This site on a Wolbachia type II toxin-antitoxin system RelE/ParE family toxin poses a problem of mixed chemistry. Lysine and arginine side chains lie among nonpolar groups and loop backbone, so a binder has to cover the greasy parts without stripping polar groups of water and leaving them unpartnered. All structures and outcomes here are computed, and none has been checked by experiment.

Target sequence: MKISNKGKVYEIEFLKKCKKDFRALPEKVRKSFEKAIETELKVDPIKAGKPLCGKLLGYRRLEAGGYRLIYRVNIAKYKVSIIAAGPRGDIYKRAGLADLLSRL

Starting minibinder sequence: MSKEERKLNKEEIVKEIEEFLKKERPEYYPHLKPYLDRFAESNGGKSLKEAKKQVDEAIEDFLEEMREFGPEVAKKEFVN

Co-folded model of the target and the binder:
Amino acid sequence: MKISNKGKVYEIEFLKKCKKDFRALPEKVRKSFEKAIETELKVDPIKAGKPLCGKLLGYRRLEAGGYRLIYRVNIAKYKVSIIAAGPRGDIYKRAGLADLLSRL
Amino acid sequence: MSKEERKLNKEEIVKEIEEFLKKERPEYYPHLKPYLDRFAESNGGKSLKEAKKQVDEAIEDFLEEMREFGPEVAKKEFVN
């Protein structure tokens, strides 16, 4: 059985500072996020993760092993921007939130 | 055609979701108002029903975070 989604593949863009985030992830977590990007975010990024709220309203997240990947979807341009990744709690702490917002 | 089912552009999403939050989610409205343009960028082309569902899912996720990480994190999200 074949499900075609070739006409609806999202382009993945990594923000520059996100590369440092990925290098800091545990290997198992990094591989899990890489798999989710290839198999879920490229295909259906709205279904793949959950929306964020508050100051992060309009961003979405994936979870793996106590870590989060923060991303944003531009539906009109078929683009997913990977913004940040890190420990689940750190993204919402004062310093982590300021860092995330500065990347915008 | 039902207002709730008509597809809305980004500007309409901002307007309608602002009114929804003011009326039906007043405790969240002041904290979410500054970010509605960004919300609409990811939700343009949705009906009002779909957009309301998206903002409510975001609120529900936040409440779950609050229970797990505690109110200090949650207050930072909603208070300037």

Each trial alters the template, meaning the best design so far, and is judged against it. Replacements carry forward only where stated.

## Trial 1: Asn43→Tyr

Binder Asn43 sits in helix 3, its contacts unknown because the starting design has no reliable placement on the target. Prediction puts Asn43→Tyr above the template, and it is kept. Tyr43 rests against target Ile46 and hydrogen-bonds to Arg60. A ring tipped with a hydroxyl plausibly suits this junction of nonpolar and charged surface.

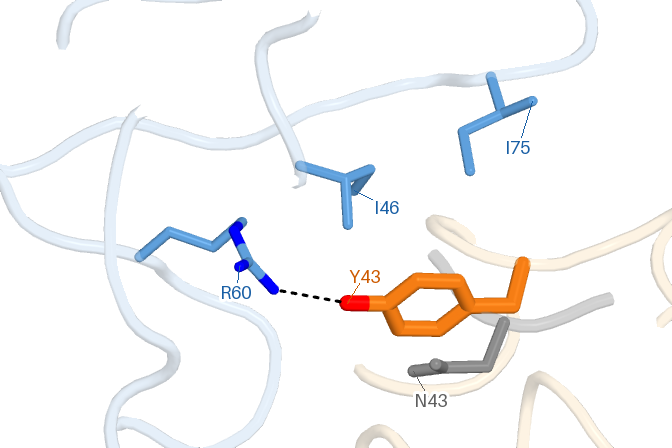
Asn43→Tyr near target Ile46, Arg60 and Ile75, with the old side chain gray, the new one orange and target residues blue. In every panel, a dashed line is a polar contact in that particular model; the text follows the consensus of the predictions, so the two can differ.

## Trial 2: Leu32→Phe

Binder Leu32, in helix 2, lies against target loop residues Cys53, Gly54 and Leu57. The predicted effect of Leu32→Phe on binding is strongly unfavorable. No dependable complex emerges, perhaps because a rigid ring cannot follow the loop as the smaller, branched leucine does.

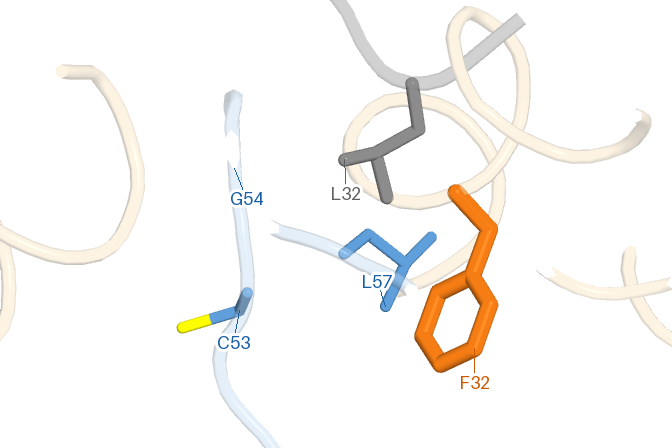
Leu32→Phe beside target Cys53, Gly54 and Leu57.

## Trial 3: Lys76→Arg and Glu77→Leu

In binder helix 5, Lys76 has no consistent partner, while Glu77 leans on target Tyr92. With both replacements, the binder is expected to bind far better, and the pair enters the template.

Both new residues hydrogen-bond through their backbones to target Lys55. Arg76 also bonds to the backbone of target Tyr92, though it approaches the like charge of Arg94. Leu77 nestles against target Leu56, Tyr92 and Leu97, and binder Phe69 gains contact with Tyr92. Exchanging a carboxylate for leucine probably suits this nonpolar patch, but neither replacement can be credited alone.

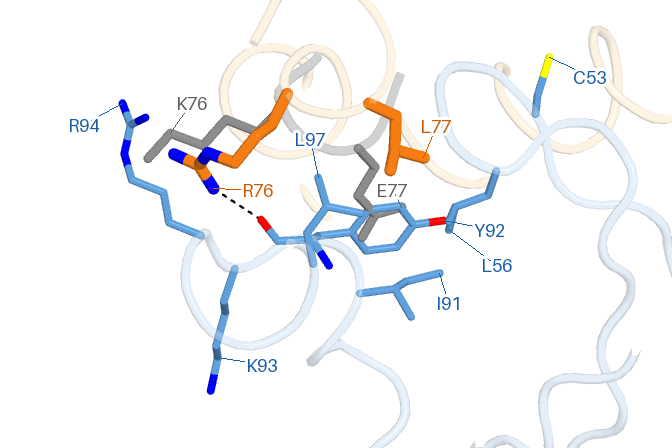
Lys76→Arg and Glu77→Leu near target Leu56, Tyr92, Arg94 and Leu97, with the old binder overlaid on the new pose.

## Trial 4: Arg38→Val

From helix 3, binder Arg38 hydrogen-bonds to the target backbone at Lys55 and Leu57 and lies against Tyr59. Arg38→Val ranks far below the template in predicted binding. The variant cannot be placed with confidence, likely because valine has neither the reach nor the side-chain donors to hold that backbone.

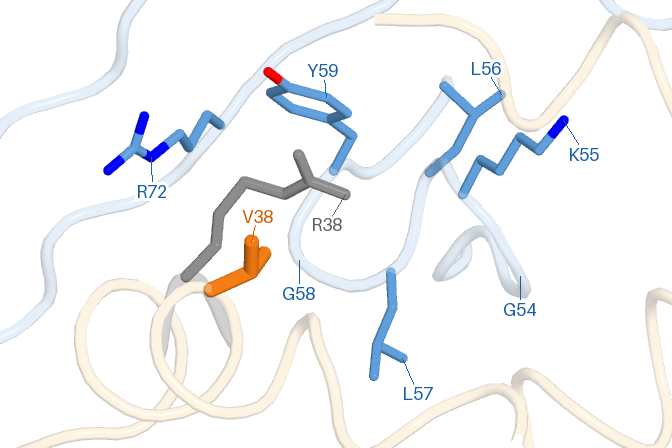
Arg38→Val overlaid on the template pose, near target Lys55, Leu57 and Tyr59.

## Trial 5: Phe78→Tyr

Binder Phe78, in helix 5, covers target Cys53 and Gly54. The computed effect of Phe78→Tyr is a large loss in binding. Tyr78 retains only the Gly54 contact, suggesting that accommodating the added hydroxyl draws the ring away from Cys53.

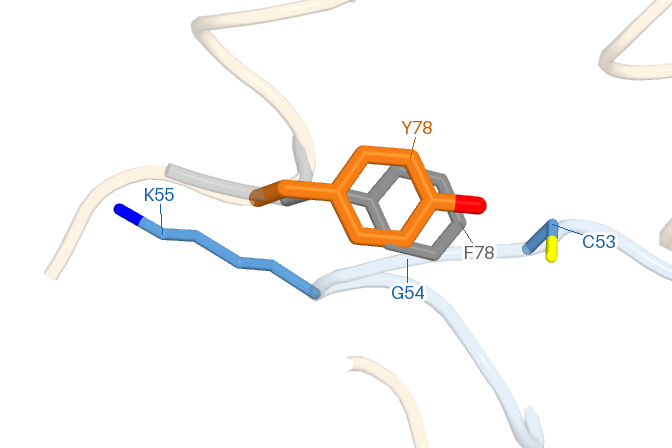
Phe78→Tyr beside target Cys53, Gly54 and Lys55.

## Trial 6: Glu65→Gly

Binder Glu65, in helix 4, forms salt bridges with target Arg61, Arg68 and Arg88, close to the like-charged Glu63. It also touches and hydrogen-bonds to target Tyr92. With Glu65→Gly, the binder is predicted to bind far worse, and its position becomes uncertain. Glycine removes the acid facing these arginines and may also loosen the helix.

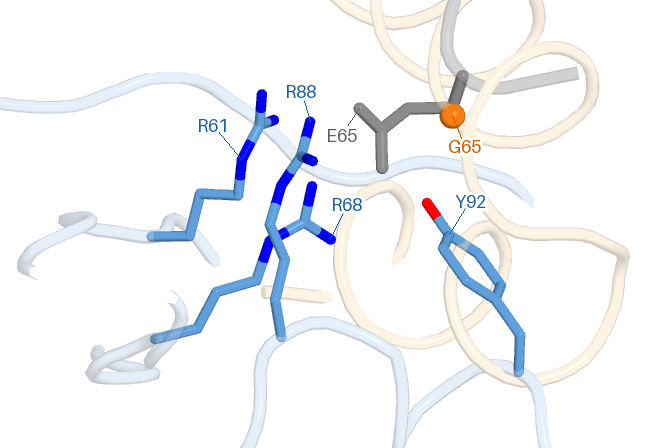
Glu65→Gly overlaid on the template pose, near target Arg61, Arg68, Arg88 and Tyr92.

## Trial 7: Phe69→Tyr and Val73→Glu

Binder Phe69, in helix 4, contacts target Arg88, Gly89 and Tyr92, and binder Val73, in helix 5, also meets Tyr92. Modelling places the double replacement below the template. Tyr69 keeps Gly89 and Tyr92 but loses Arg88, while Glu73 only grazes target Tyr92 and Lys93. Poorer nonpolar cover for Tyr92 may be responsible, though this trial cannot separate the replacements.

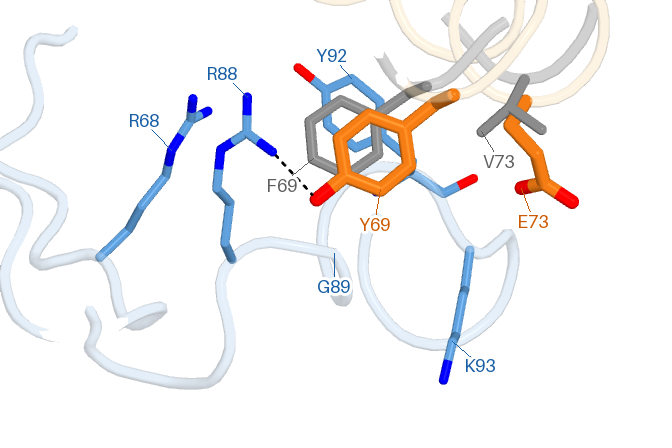
Phe69→Tyr and Val73→Glu near target Arg88, Gly89, Tyr92 and Lys93.

## Trial 8: Glu68→Tyr

Binder Glu68, in helix 4, makes a salt bridge with target Arg88. The modelled effect of Glu68→Tyr on binding is highly unfavorable, leaving no trustworthy arrangement of the chains. The likely cost is the charge pairing, which neutral tyrosine cannot supply.

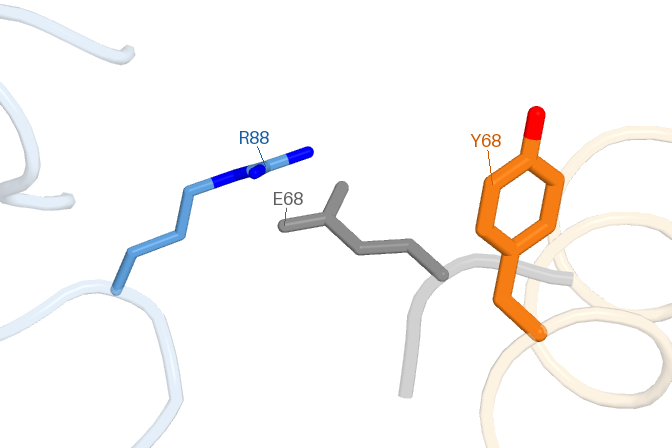
Glu68→Tyr overlaid on the template pose, beside target Arg88.

## Trial 9: Ala58→Val

Binder Ala58 sets its methyl group, on helix 4, against target Pro51 and Cys53. Prediction puts Ala58→Val far below the template, with no settled binding geometry. The helix probably passes too close to the target loop to admit a branched side chain, and valine is also a poorer helix former.

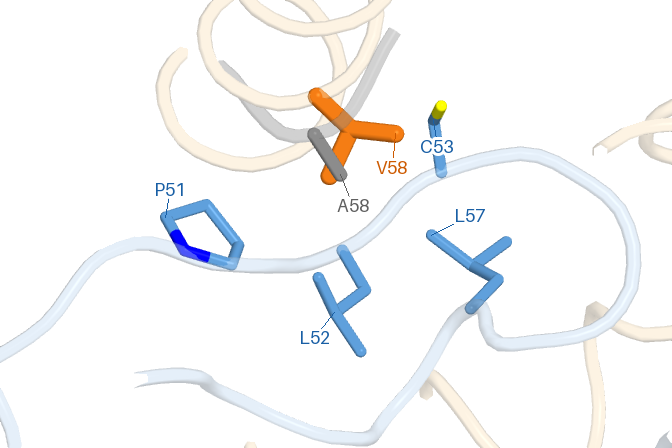
Ala58→Val near target Pro51, Leu52, Cys53 and Leu57.

## Trial 10: Tyr35→Arg and Arg38→His

Tyr35, in a binder loop, lies across target Gly54, Lys55 and Leu57, while binder Arg38 bonds to the backbone of the same stretch. Together, the replacements have a severely unfavorable predicted effect, and no contacts can be assigned reliably. Losing the tyrosine's flat face could matter, as could histidine's shorter reach, but their shares are unknown.

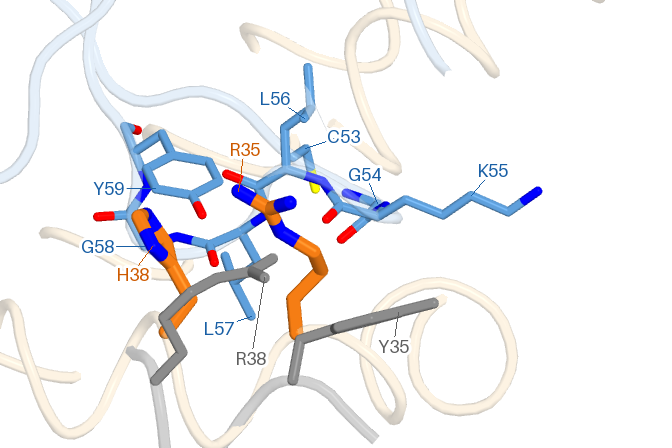
Tyr35→Arg and Arg38→His overlaid on the template pose, near target Gly54, Lys55, Leu57 and Tyr59.

## Trial 11: Arg38→Trp and Arg76→Gln

These binder arginines both hydrogen-bond to target backbone, Arg38 at Lys55 and Leu57 and Arg76 at Tyr92. If both are replaced, the binder is expected to bind far worse. It finds no convincing pose. Tryptophan probably cannot reproduce the bonding geometry of Arg38, in keeping with the other variants there, so the result says little about Gln76 itself.

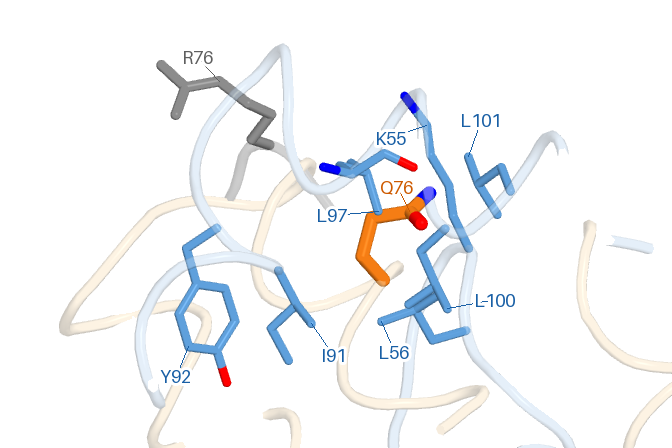
Arg76→Gln overlaid on the template pose, near target Lys55, Leu56, Tyr92 and Leu97.

## Trial 12: Phe78→Asn

The ring of binder Phe78, resting on target Cys53 and Gly54, gives way to a small amide. The variant ranks far below the template in computed binding and has no reliable placement. Taken with the tyrosine result, this suggests that the spot needs substantial nonpolar cover without an added polar group.

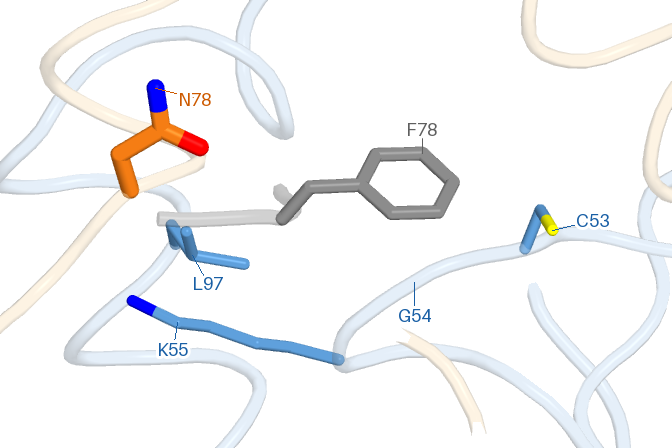
Phe78→Asn overlaid on the template pose, near target Cys53, Gly54, Lys55 and Leu97.

## Trial 13: Glu65→Trp and Glu68→Tyr

Between them, binder Glu65 and Glu68 pair with target Arg61, Arg68 and Arg88. The predicted effect of making both aromatic is strongly unfavorable, and the complex is left ill-defined. Rings can stack against arginine, but here they appear to be no substitute for negative charge. Glu68→Tyr is already very damaging alone, so the cost of Trp65 is unresolved.

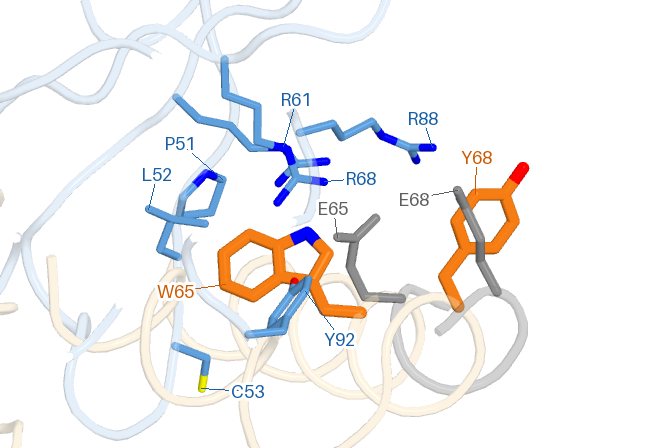
Glu65→Trp and Glu68→Tyr overlaid on the template pose, near target Arg61, Arg68, Arg88 and Tyr92.

## Trial 14: Tyr43→Asn

Binder Tyr43 now touches target Ile46 and Ile75 and hydrogen-bonds to Arg60. With the starting asparagine restored, the binder is predicted to bind far worse and loses its well-defined pose. Asparagine is probably too short and polar to span these partners, and the changes in helix 5 do not compensate.

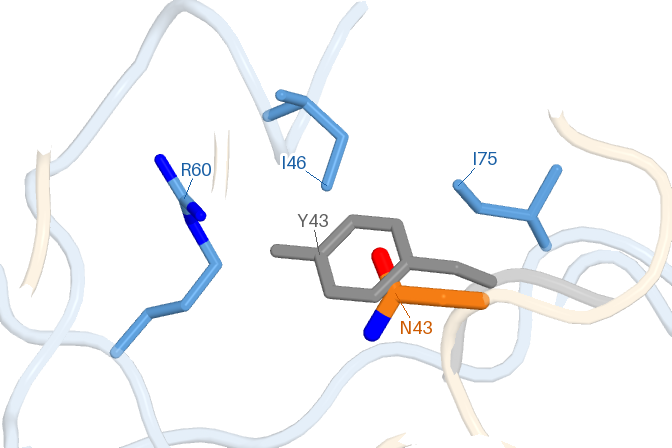
Tyr43→Asn overlaid on the template pose, near target Ile46, Arg60 and Ile75.

## Trial 15: Lys46→Leu

Lys46, in a binder loop, leans against target Ile75. Modelling places Lys46→Leu far above the template, and it is carried forward. Leu46 keeps the same partner, while binder Leu77 loses its contact with target Leu97. The contacts alone do not explain so large a gain, though leucine may cover isoleucine better than a flexible, charged lysine does.

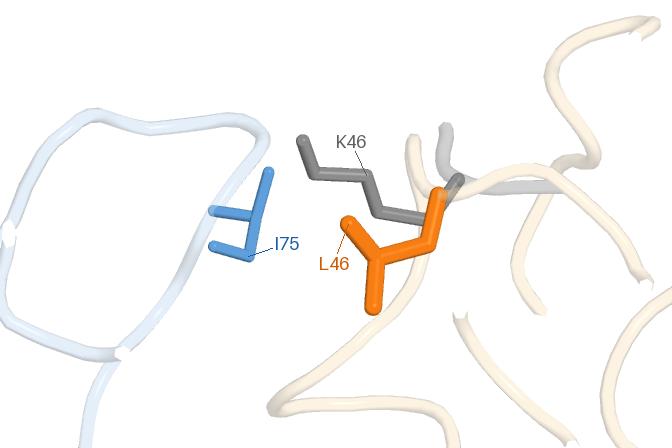
Lys46→Leu beside target Ile75.

## Trial 16: Ser42→Asn

Binder Ser42, in helix 3, hydrogen-bonds to the target backbone at Gly58 and Val73, touches that valine, and pairs backbone to backbone with Ile75. The predicted effect of Ser42→Asn is roughly neutral, so serine stays. Asn42 trades the bond to target Val73 for one to Arg72, and binder Glu41 gains a bond to target Asn74. These polar gains and losses seem to balance.

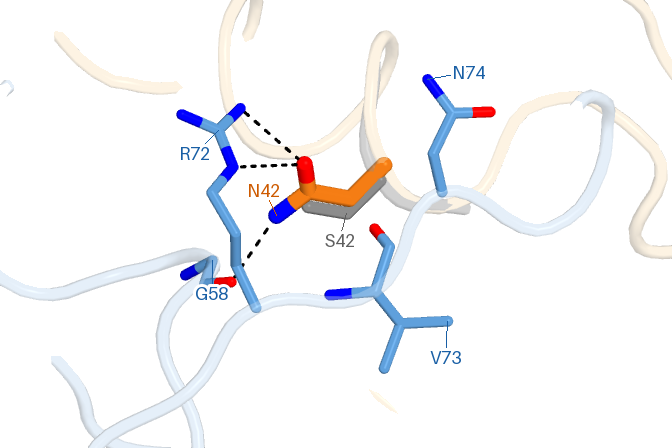
Ser42→Asn near target Gly58, Arg72, Val73 and Asn74.

## Trial 17: Leu32→Phe and Phe39→Met

Binder Leu32 contacts target Cys53, Gly54 and Leu57, sharing the last with Phe39 of binder helix 3. With both replaced, binding is expected to be far worse. The new side chains each meet Leu57, but Phe32 misses Cys53 and Gly54.

Elsewhere, binder Ser42 loses its bonds to target Val73 and Ile75, and binder Tyr43 leaves target Ile46. Ser42 gains packing against target Gly58, and the backbone of binder Arg76 gains a bond to target Lys55. The binder appears to shift, and methionine at position 39 does not rescue phenylalanine at 32.

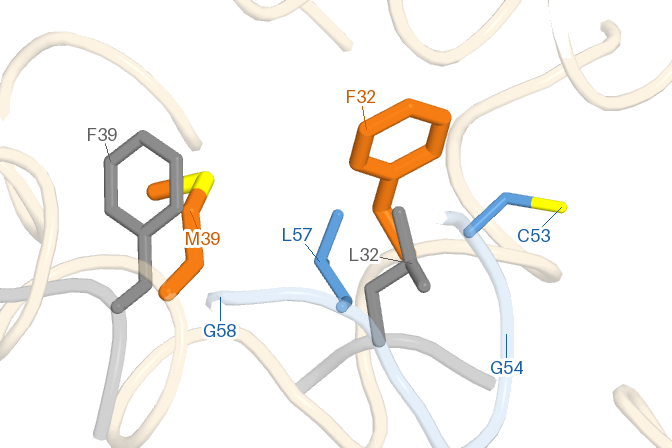
Leu32→Phe and Phe39→Met near target Cys53, Gly54, Leu57 and Gly58.

## Trial 18: Gly44→Tyr and Phe62→Met

Binder Gly44, in a loop, shares a backbone hydrogen bond with target Ala76, and binder Phe62, in helix 4, touches target Cys53. Prediction puts the pair about level with the template, which is retained. Tyr44 packs against Ala76 in place of the bond, and Met62 still meets Cys53. Both positions may be tolerant, although opposing effects could be cancelling.

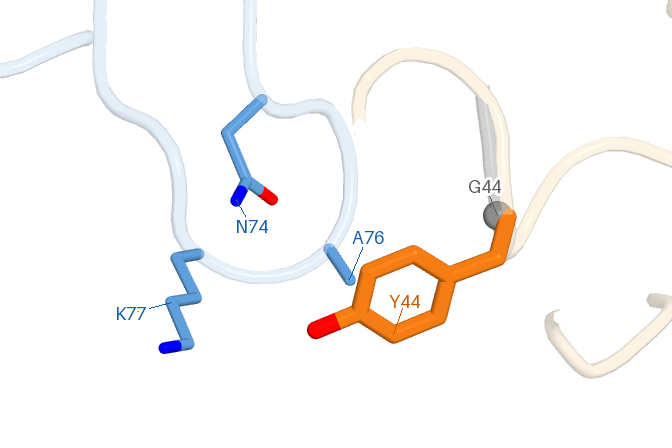
Gly44→Tyr near target Asn74, Ala76 and Lys77.

## Trial 19: Phe69→Tyr

Binder Phe69, lying against target Arg88, Gly89 and Tyr92, is now replaced alone. The computed effect on binding is negligible, and phenylalanine stays. Tyr69 remains against Tyr92 and hydrogen-bonds to Arg88, perhaps offsetting the packing it gives up. This points to Val73→Glu as the likelier liability in trial 7, although the templates differ at binder position 46.

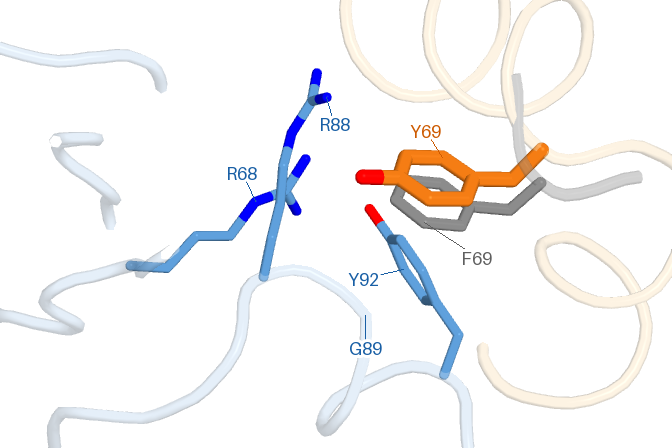
Phe69→Tyr near target Arg68, Arg88, Gly89 and Tyr92.

## The resulting design and the target's preferences

The best design overall comes from trial 15 and carries Asn43→Tyr, Lys46→Leu, Lys76→Arg and Glu77→Leu. It ranks far above the start in predicted binding, with a confidently modelled interface.

Final minibinder sequence: MSKEERKLNKEEIVKEIEEFLKKERPEYYPHLKPYLDRFAESYGGLSLKEAKKQVDEAIEDFLEEMREFGPEVAKRLFVN

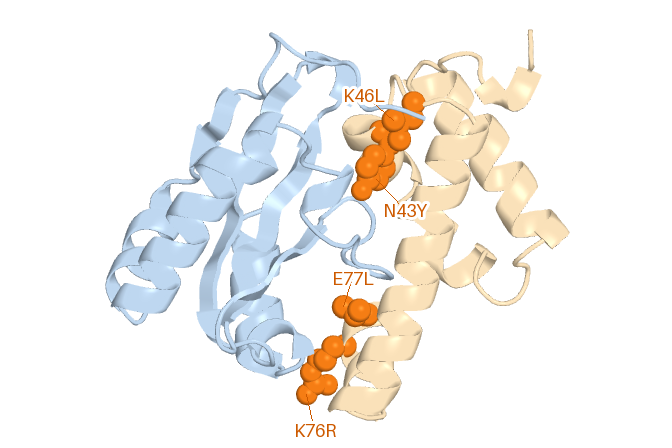
The whole final complex, with the target pale blue, the binder pale orange and side chains that differ from the start as orange spheres.

Around the target loop from Pro51 to Tyr59, the predictions favor a close steric fit: binder Leu32, a small Ala58 and a nonpolar Phe78, with Arg38 reaching the loop's backbone. Binder Tyr35 and Phe39 also cover this loop, though neither is tested alone.

Opposite the target's arginines, the predictions favor acids on helix 4. In the final model, binder Glu65 pairs with target Arg68, Glu68 with Arg88, and the untested Asp61 with Arg61. Near target Ile46, Arg60 and Ile75, they favor tyrosine at binder position 43 and leucine at 46. Around target Tyr92, they favor binder Arg76 and Leu77 as a pair, either phenylalanine or tyrosine at 69, and probably a nonpolar residue at 73.

Binder position 42, and possibly 44 and 62, leave room for variation. The designs predicted to bind best avoid extra bulk at 32 and 58, polar groups at 78, a return to asparagine at 43 or lysine at 46, and the loss of Arg38, Glu65 or Glu68.